The binder covers a patch of peptidyl-prolyl cis-trans isomerase, from Boreoeutheria, that includes a tryptophan and a leucine on a helix, an arginine, an isoleucine and a phenylalanine on strands, and loops carrying polar and positively charged side chains. It is a minibinder of 86 residues. All structures and outcomes described here are computed from predictions of the interface, and none is measured.

Target sequence: MVNPTMFNISMDGEPLGSISFKLFADKVPKMAENFHALSIGEKGLGYKGSCFHRIILGFMCQGGDFTCHDGTGGRSICGEKFDDEGFILKHTGPGILSTANAGPNTNGSEFFTCTAKTEWLDGKHMVSGKLKEGMNIVEAMRHFGSRNGKTSKKITTADCGQI

Starting binder sequence: MKLTLEIDEGEIYTLEIISPVKLIKDKGSRKVYKVKLKGGMSLEFHIDREDKEGLLVIWKGNDPKAVFPDYDEVEKILEEVKEAQQ

Modelled complex:
Amino acid sequence: MVNPTMFNISMDGEPLGSISFKLFADKVPKMAENFHALSIGEKGLGYKGSCFHRIILGFMCQGGDFTCHDGTGGRSICGEKFDDEGFILKHTGPGILSTANAGPNTNGSEFFTCTAKTEWLDGKHMVSGKLKEGMNIVEAMRHFGSRNGKTSKKITTADCGQI
Amino acid sequence: MKLTLEIDEGEIYTLEIISPVKLIKDKGSRKVYKVKLKGGMSLEFHIDREDKEGLLVIWKGNDPKAVFPDYDEVEKILEEVKEAQQ
């Protein structure tokens, strides 16, 4: 079992609020361990200080690129891309935590939390968890997004860790 | 055929369509259409005319590059593409 993680979100440097995630370690154990390790700063790596670089209206808020900060970077806790663990879990609605990838078996560090039901991603992106608390904060974040994900404010994870 | 979509004010995508519109799912009132674009991209239209729900996804491989969540806009774009391929 993996403890929930918490992200303190800021907007242009000002506190916006906190969100927390429950991870589905029983279904996606490697992805859950990877996300948790990067949330707590294991090996000196992780999400603290990184931004949500892409927020697409009607879809999701995406982050986790802690090396390049623009969607071209990031890495797993072990340094390598890793395989999909299956697609049993579905994109059922707002608050789903899912993974970004560059095709099959290319998981790294990038993730997104959904602001809508996104069943059109089922079988392509691995669901790894769900929002436990802070949906109101995610709703606030989405107002700074666009159709292609450009953000109108800098949205950052000022701090993160485990609960 | 080329399709021009305004993503946001002053930002325009010009997309080259290289395949016919293909119905890939038909379940009750809900239909899904797909169109291939040059450059490994595609358009995926989700339309429910009874519930007035629509979504257009612009894909690059497995990555959604942009989303249009407005039924009227999505339906209009789909009809334009279909008309242009007749």
């Amino acid at each position: 079992m993996v403890n929930p993680t918490m992200f303190n979100i800021s907007m242009d440097g000002e506190p916006l609020g906190s969100i927390s995630f429950k991870l589905f370690a029983d279904k996606v154990p490697k992805m859950a361990e990877n996300f948790h390790a990067l949330s707590i700063g294991e090996k000196g790596l992780g999400y603290k200080g990184s931004c949500f670089h892409r927020i697409i209206l009607g879809f999701m808020c995406q982050g986790g690129d802690f090396t390049c900060h623009d969607g071209t970077g990031g890495r797993s806790i072990c340094g390598e891309k890793f395989d999909d663990e299956g697609f049993i879990l579905k994109h059922t609605g707002p608050g789903i935590l899912s993974t970004a990838n560059a095709g099959p078996n290319t998981n790294g560090s990038e993730f997104f939390t959904c602001t809508a039901k996104t069943e059109w991603l089922d079988g392509k992106h691995m669901v790894s968890g769900k929002l436990k608390e802070g949906m109101n904060i995610v709703e606030a974040m989405r107002h700074f997004g666009s159709r292609n994900g450009k953000t109108s404010k800098k949205i950052t994870t000022a701090d993160c860790g485990q609960i | 055929m080329k399709l021009t979509l305004e993503i946001d004010e002053g930002e325009i995508y010009t997309l080259e369509i290289i395949s016919p519109v293909k119905l890939i799912k038909d379940k009750g009132s809900r239909k899904v259409y797909k169109v291939k674009l040059k450059g490994g991209m595609s358009l995926e239209f989700h339309i429910d005319r009874e519930d007035k729900e629509g979504l257009l996804v612009i894909w690059k491989g497995n990555d959604p590059k942009a989303v249009f969540p407005d039924y009227d806009e999505v339906e209009k774009i789909l009809e334009e593409v279909k008309e242009a391929q007749q």

In the starting model, binder L55, V57 and W59 lie against target W120. The binder strand from D63 to F68 runs past target R54, I56 and F59 and reaches the loop holding R147 and N148, which also meets the binder's first two strands. Each step makes one substitution in the running best and is compared with it.

Step 1 makes K65I, in the binder's seventh strand, and predicted binding is essentially unchanged. The lysine sits close to target R54, putting positive charges side by side. Isoleucine removes that pairing but only grazes target R54, I56, R147 and N148. The repulsion may be mild to begin with, and the new side chain seems to find little to hold. The starting design remains the running best.

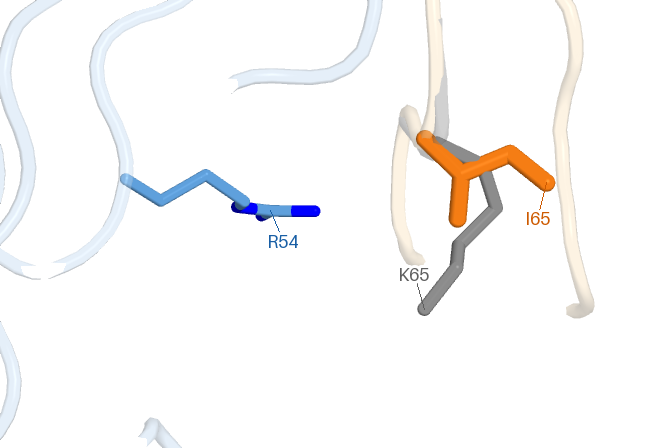
K65I beside target R54, with the old side chain in gray, the new one in orange and the target in blue. The close-ups each come from a single predicted structure, whose polar contacts are dashed; the description keeps to bonds found in a majority of the models.

Step 2 makes F68I, further along the same strand, and the design ranks higher. Both phenylalanine and isoleucine rest against target R147, so the visible differences lie elsewhere. Binder D8 now leans on target S146 and R147 and forms a hydrogen bond to the backbone of N148. Meanwhile, binder E6 loses its backbone hydrogen bond to R147, and binder I7 loses touch with N148. The smaller, branched side chain may let this target loop settle differently against the binder's first strand. F68I is carried forward.

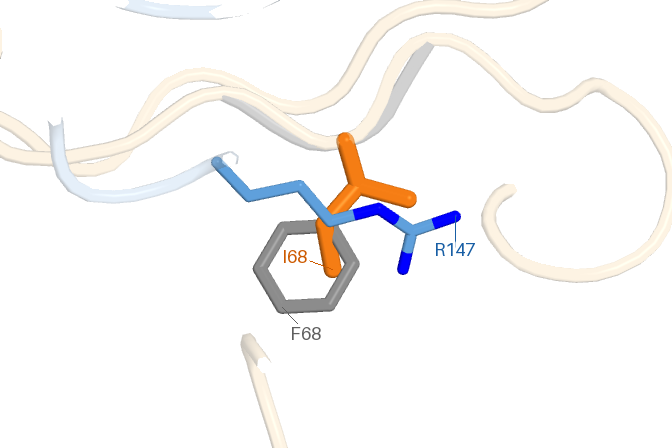
F68I shown with target R147.

In step 3, E44A in the fifth strand leaves the ranking about where it was. The glutamate only brushes target W120, and alanine has no consistent contact with the target. Binder K34 also ceases to sit near the like charge of target K124, with no evident benefit. Position 44 appears peripheral, and the substitution is not kept.

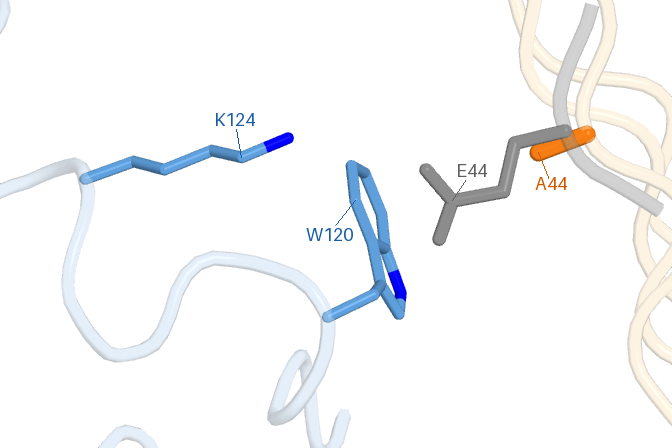
E44A shown with target W120 and K124.

Step 4 puts W59E in the sixth strand, and predicted affinity is much lower. The binder's tryptophan lies against target W120, L121 and K124, whereas glutamate offers only a salt bridge to K124. Other contacts appear, including a salt bridge from binder E44 to the same lysine, but binder P64 comes away from target W120 and binder D8 from target S146. The likely lesson is that exposed charge pairs cannot replace a broad ring covering a nonpolar patch. The running best keeps W59.

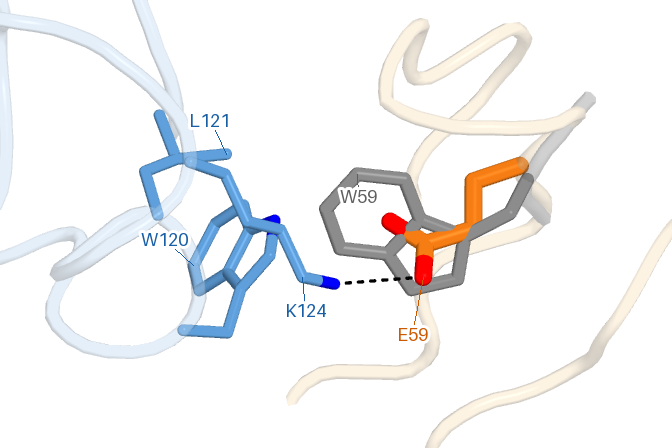
W59E shown with target W120, L121 and K124.

With I7Q, in the first strand, step 5 comes out far behind in the prediction. Isoleucine sits against target R147, while glutamine hardly reaches it. Binder E6 regains its backbone hydrogen bond to R147, but the salt bridge from binder E11 to target K150 goes, as does the contact of binder A66 with target N148. Binder V67 trades target I56 for G58. A branched nonpolar residue suits a strand, and here it probably helps hold neighbouring parts of the interface in position. I7 stays.

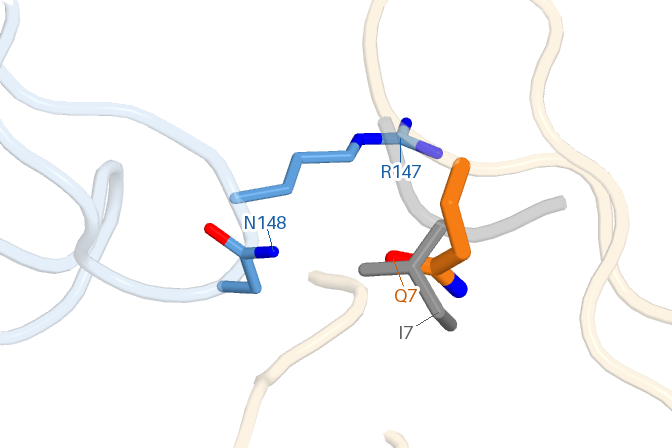
I7Q shown with target R147 and N148.

Step 6 changes the next residue, D8G, and the modelled interaction gets weaker. Aspartate lies against target S146 and R147 and forms hydrogen bonds to the backbone of R147 and N148. Glycine has no side chain and keeps just a faint touch on R147. Losing this hold on the loop is the simplest explanation, though glycine's flexibility may add to the cost. The substitution is dropped.

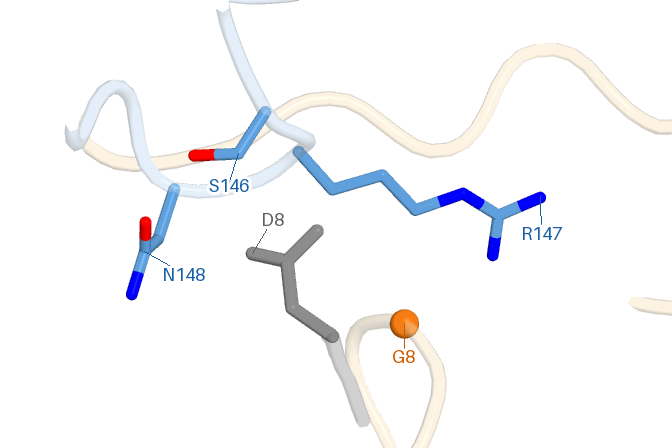
D8G shown with target S146, R147 and N148.

Step 7, E11G in the second strand, reduces predicted binding. The glutamate forms a salt bridge with target K150, and glycine leaves that lysine without its partner. Binder D8 also loses its hydrogen bond to the backbone of target N148, and binder I68 no longer rests on target R147. This suggests that E11 both matches a local positive charge and helps seat the binder along the loop. E11 is retained.

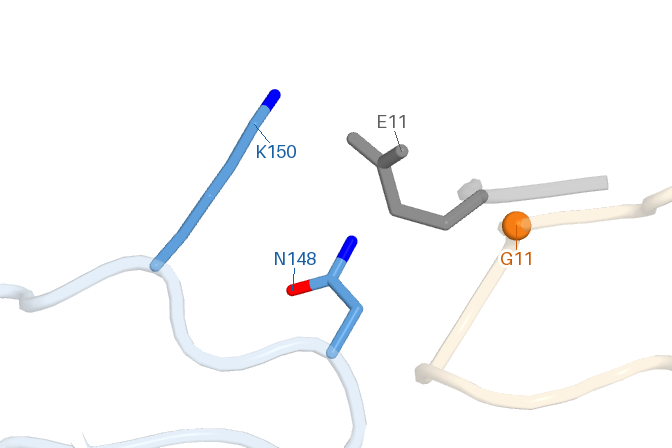
E11G shown with target N148 and K150.

Step 8 makes D8N in the first strand and comes out ahead in the prediction. Asparagine keeps the hydrogen bond to the backbone of target R147. It also bonds to target N148, where aspartate bonded to the backbone, although the close fit against S146 and R147 is gone. The two side chains are similar in size, but the amide can donate hydrogen bonds as well as accept them, and it costs less to withdraw from water. That may suit this loop better than a negative charge does. D8N joins F68I in the running best.

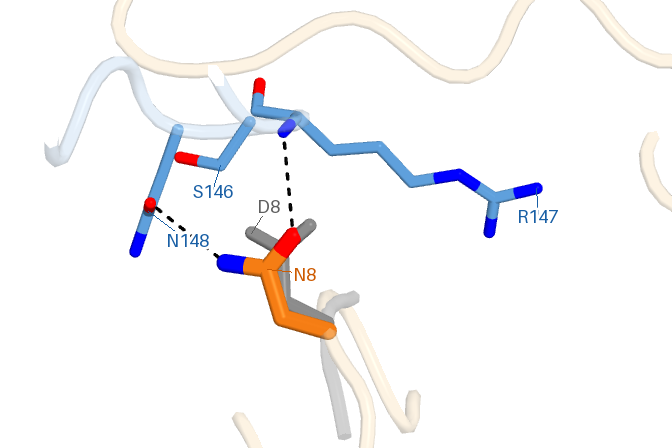
D8N shown with target S146, R147 and N148.

In step 9, H46R in the fifth strand leaves predicted affinity about the same. Histidine lies against target W120, and arginine keeps that contact while adding a salt bridge to target E119. The new charge pair may earn little because water competes for both partners and a long side chain must give up freedom to form it. The running best keeps H46.

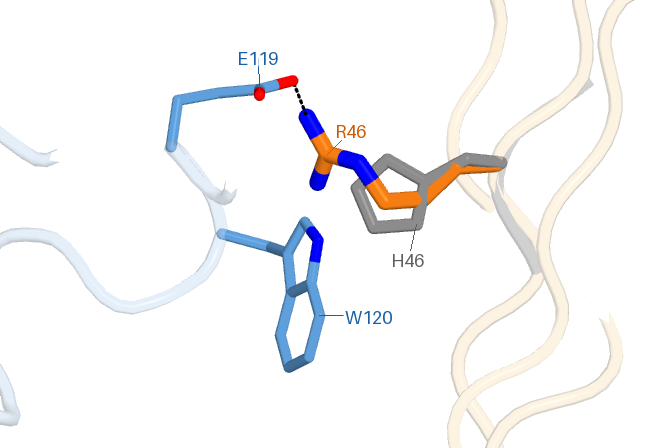
H46R shown with target E119 and W120.

Step 10 tries W59E on the design that now carries N8, and it ranks far lower. As before, the tryptophan's contacts with target W120, L121 and K124 give way to a salt bridge with K124. Binder N62 gains a contact with that lysine, but binder P64 and V67 both part from W120. The repeated result supports the idea that the large ring covers this patch and helps its neighbours meet it too. The substitution is discarded.

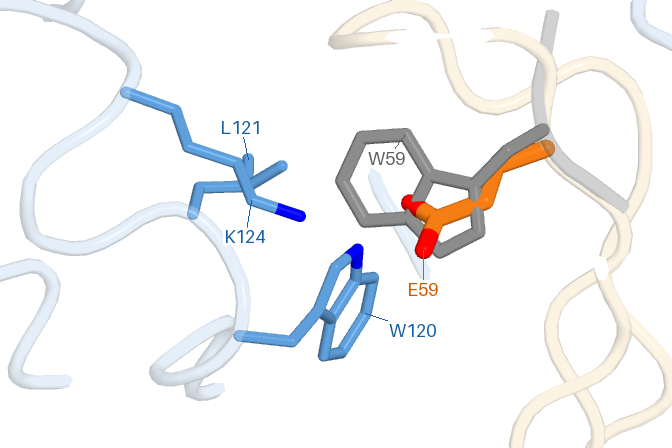
W59E with target W120, L121 and K124 drawn.

Step 11 returns to K65I in the seventh strand, and the modelled interaction is about as strong as that of the running best. The positive charge near target R54 is again removed, and isoleucine again only skims target R54, I56, R147 and N148. This time binder V67 also loses contact with target W120. Relieving the like-charge pairing brings no clear gain in either background, so K65 stays.

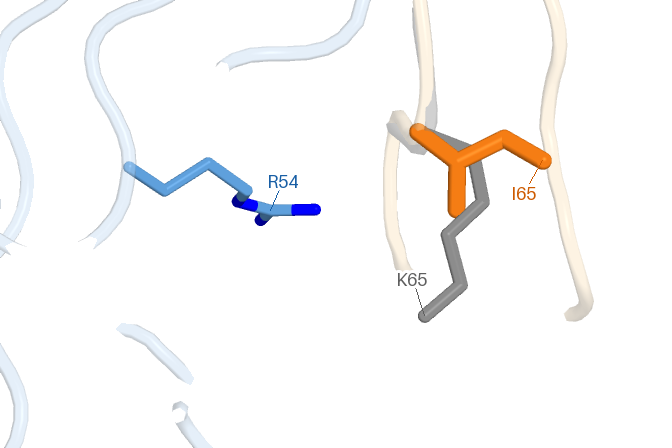
K65I shown with target R54.

Step 12 makes N8T in the first strand, and predicted binding is greatly reduced. Asparagine's hydrogen bonds to target N148 and the backbone of R147 disappear, leaving threonine in only marginal contact with S146, R147 and N148. Threonine is polar, but it is shorter and branches next to the backbone. Taken with aspartate and glycine, this suggests that position 8 needs a hydrogen-bonding group at a particular reach. N8 is kept.

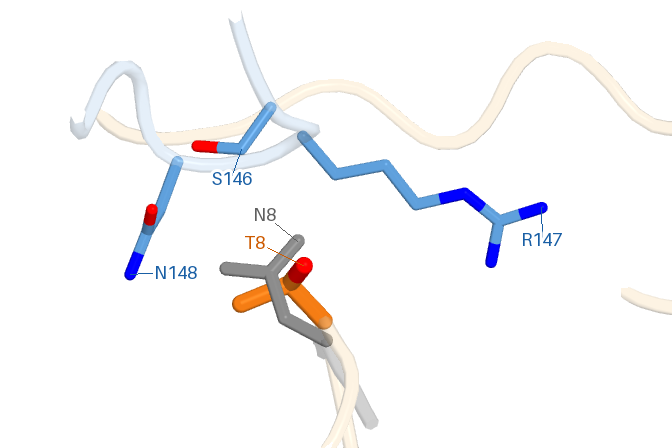
N8T shown with target S146, R147 and N148.

Step 13 reverses a charge in the binder's helix with E79K, and predicted binding is effectively unchanged. Neither glutamate nor lysine makes a lasting contact with the target, which fits a position outside the interface. The substitution is not carried forward.

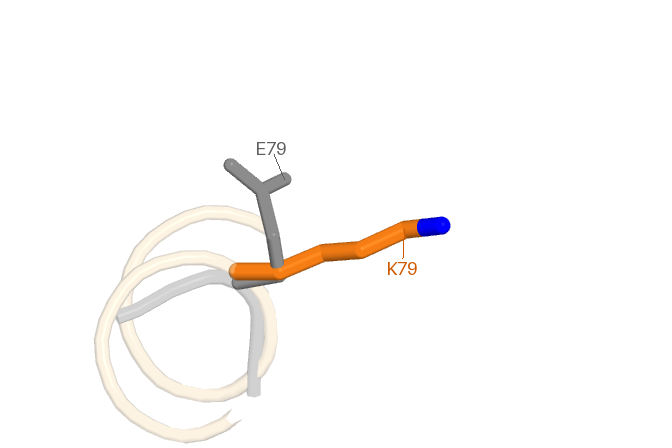
E79K, with no target residue near enough to be drawn.

With P64E in the seventh strand, step 14 makes the modelled interaction much weaker. Proline nestles against target F59 and W120 while its backbone forms a hydrogen bond to target R54. Glutamate keeps that bond and the F59 contact, adds a salt bridge to R54, and meets W120 through a hydrogen bond instead. However, binder W59 loses its contacts with target L121 and K124. Placing a charge among aromatic rings, giving up proline's rigidity and disturbing W59 may together outweigh the new polar contacts. P64 remains.

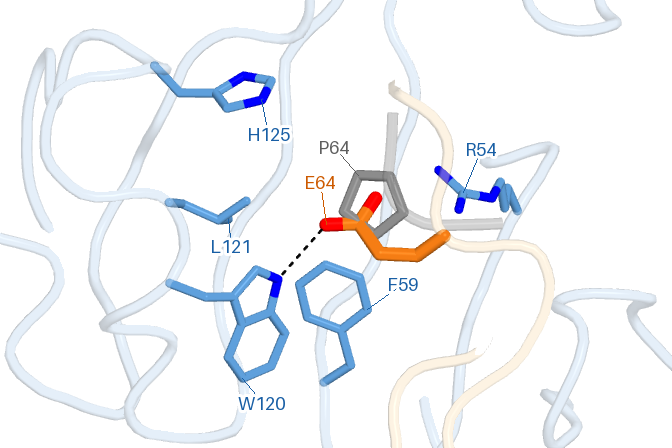
P64E shown with target R54, F59, W120, L121 and H125.

Step 15 makes I68Q in the same strand, and the design falls far behind in the prediction. Isoleucine rests against target R147, but the glutamine variant cannot be placed reliably on the target, so its contacts cannot explain the result. Since phenylalanine and isoleucine both meet R147, a preference for a nonpolar side chain is plausible, though uncertain. The running best keeps I68.

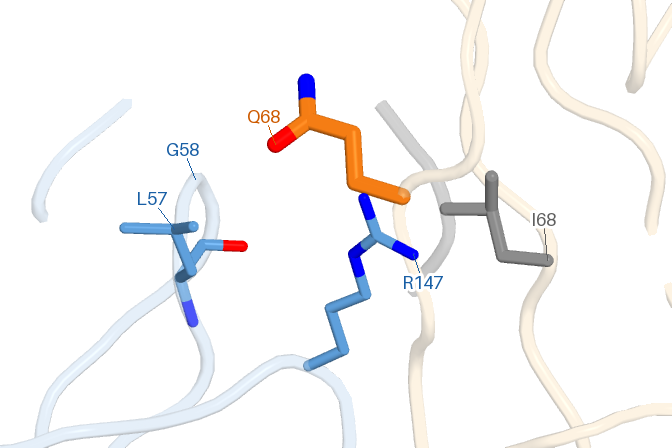
I68Q shown with target L57, G58 and R147.

Step 16 puts E73L in the binder's helix, and predicted affinity is much lower. Glutamate forms a salt bridge with target R147, whereas leucine makes no consistent contact with the target. Binder K34 is no longer near target K124, but that does not make up for the loss. With binder I7 and I68 lying against it, R147 probably benefits from a negative partner for its charged tip. E73 is retained.

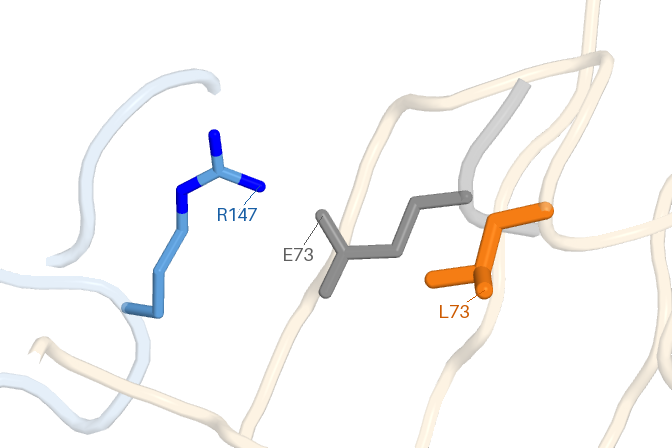
E73L shown with target R147.

The best design overall is the one from step 8, which carries F68I and D8N. It ranks far higher than the starting design, and its interface is predicted with confidence.

Final binder sequence: MKLTLEINEGEIYTLEIISPVKLIKDKGSRKVYKVKLKGGMSLEFHIDREDKEGLLVIWKGNDPKAVIPDYDEVEKILEEVKEAQQ

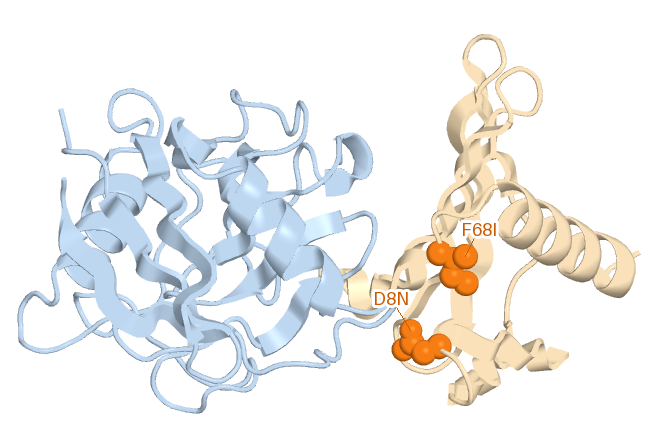
The whole final complex, with the target in pale blue, the binder in pale orange and the side chains that differ from the start as orange spheres.

The predictions favor a binder that satisfies two neighbouring regions of this target. Over the nonpolar patch of target F59, W120 and L121, they favor a large aromatic residue at binder position 59 and proline at 64. Binder H46, L55, V57 and V67 add to that cover in the model, although the last three are not tested by substitution. Along the target loop from S146 to K150, they favor isoleucine at binder positions 7 and 68 against R147, and asparagine at 8 for hydrogen bonds to R147 and N148. Glutamates at binder positions 73 and 11 supply partners for target R147 and K150, respectively.

The changes to avoid, by these predictions, are glutamate at binder position 59 or 64 even when it gains a salt bridge, glutamine at 7 or 68, glycine or threonine at 8, and removal of the acidic side chain at 11 or 73. The substitutions tried at binder positions 44, 46, 65 and 79 make little difference, so adding a charge pair or removing a like-charge neighbour is not enough by itself to improve predicted binding.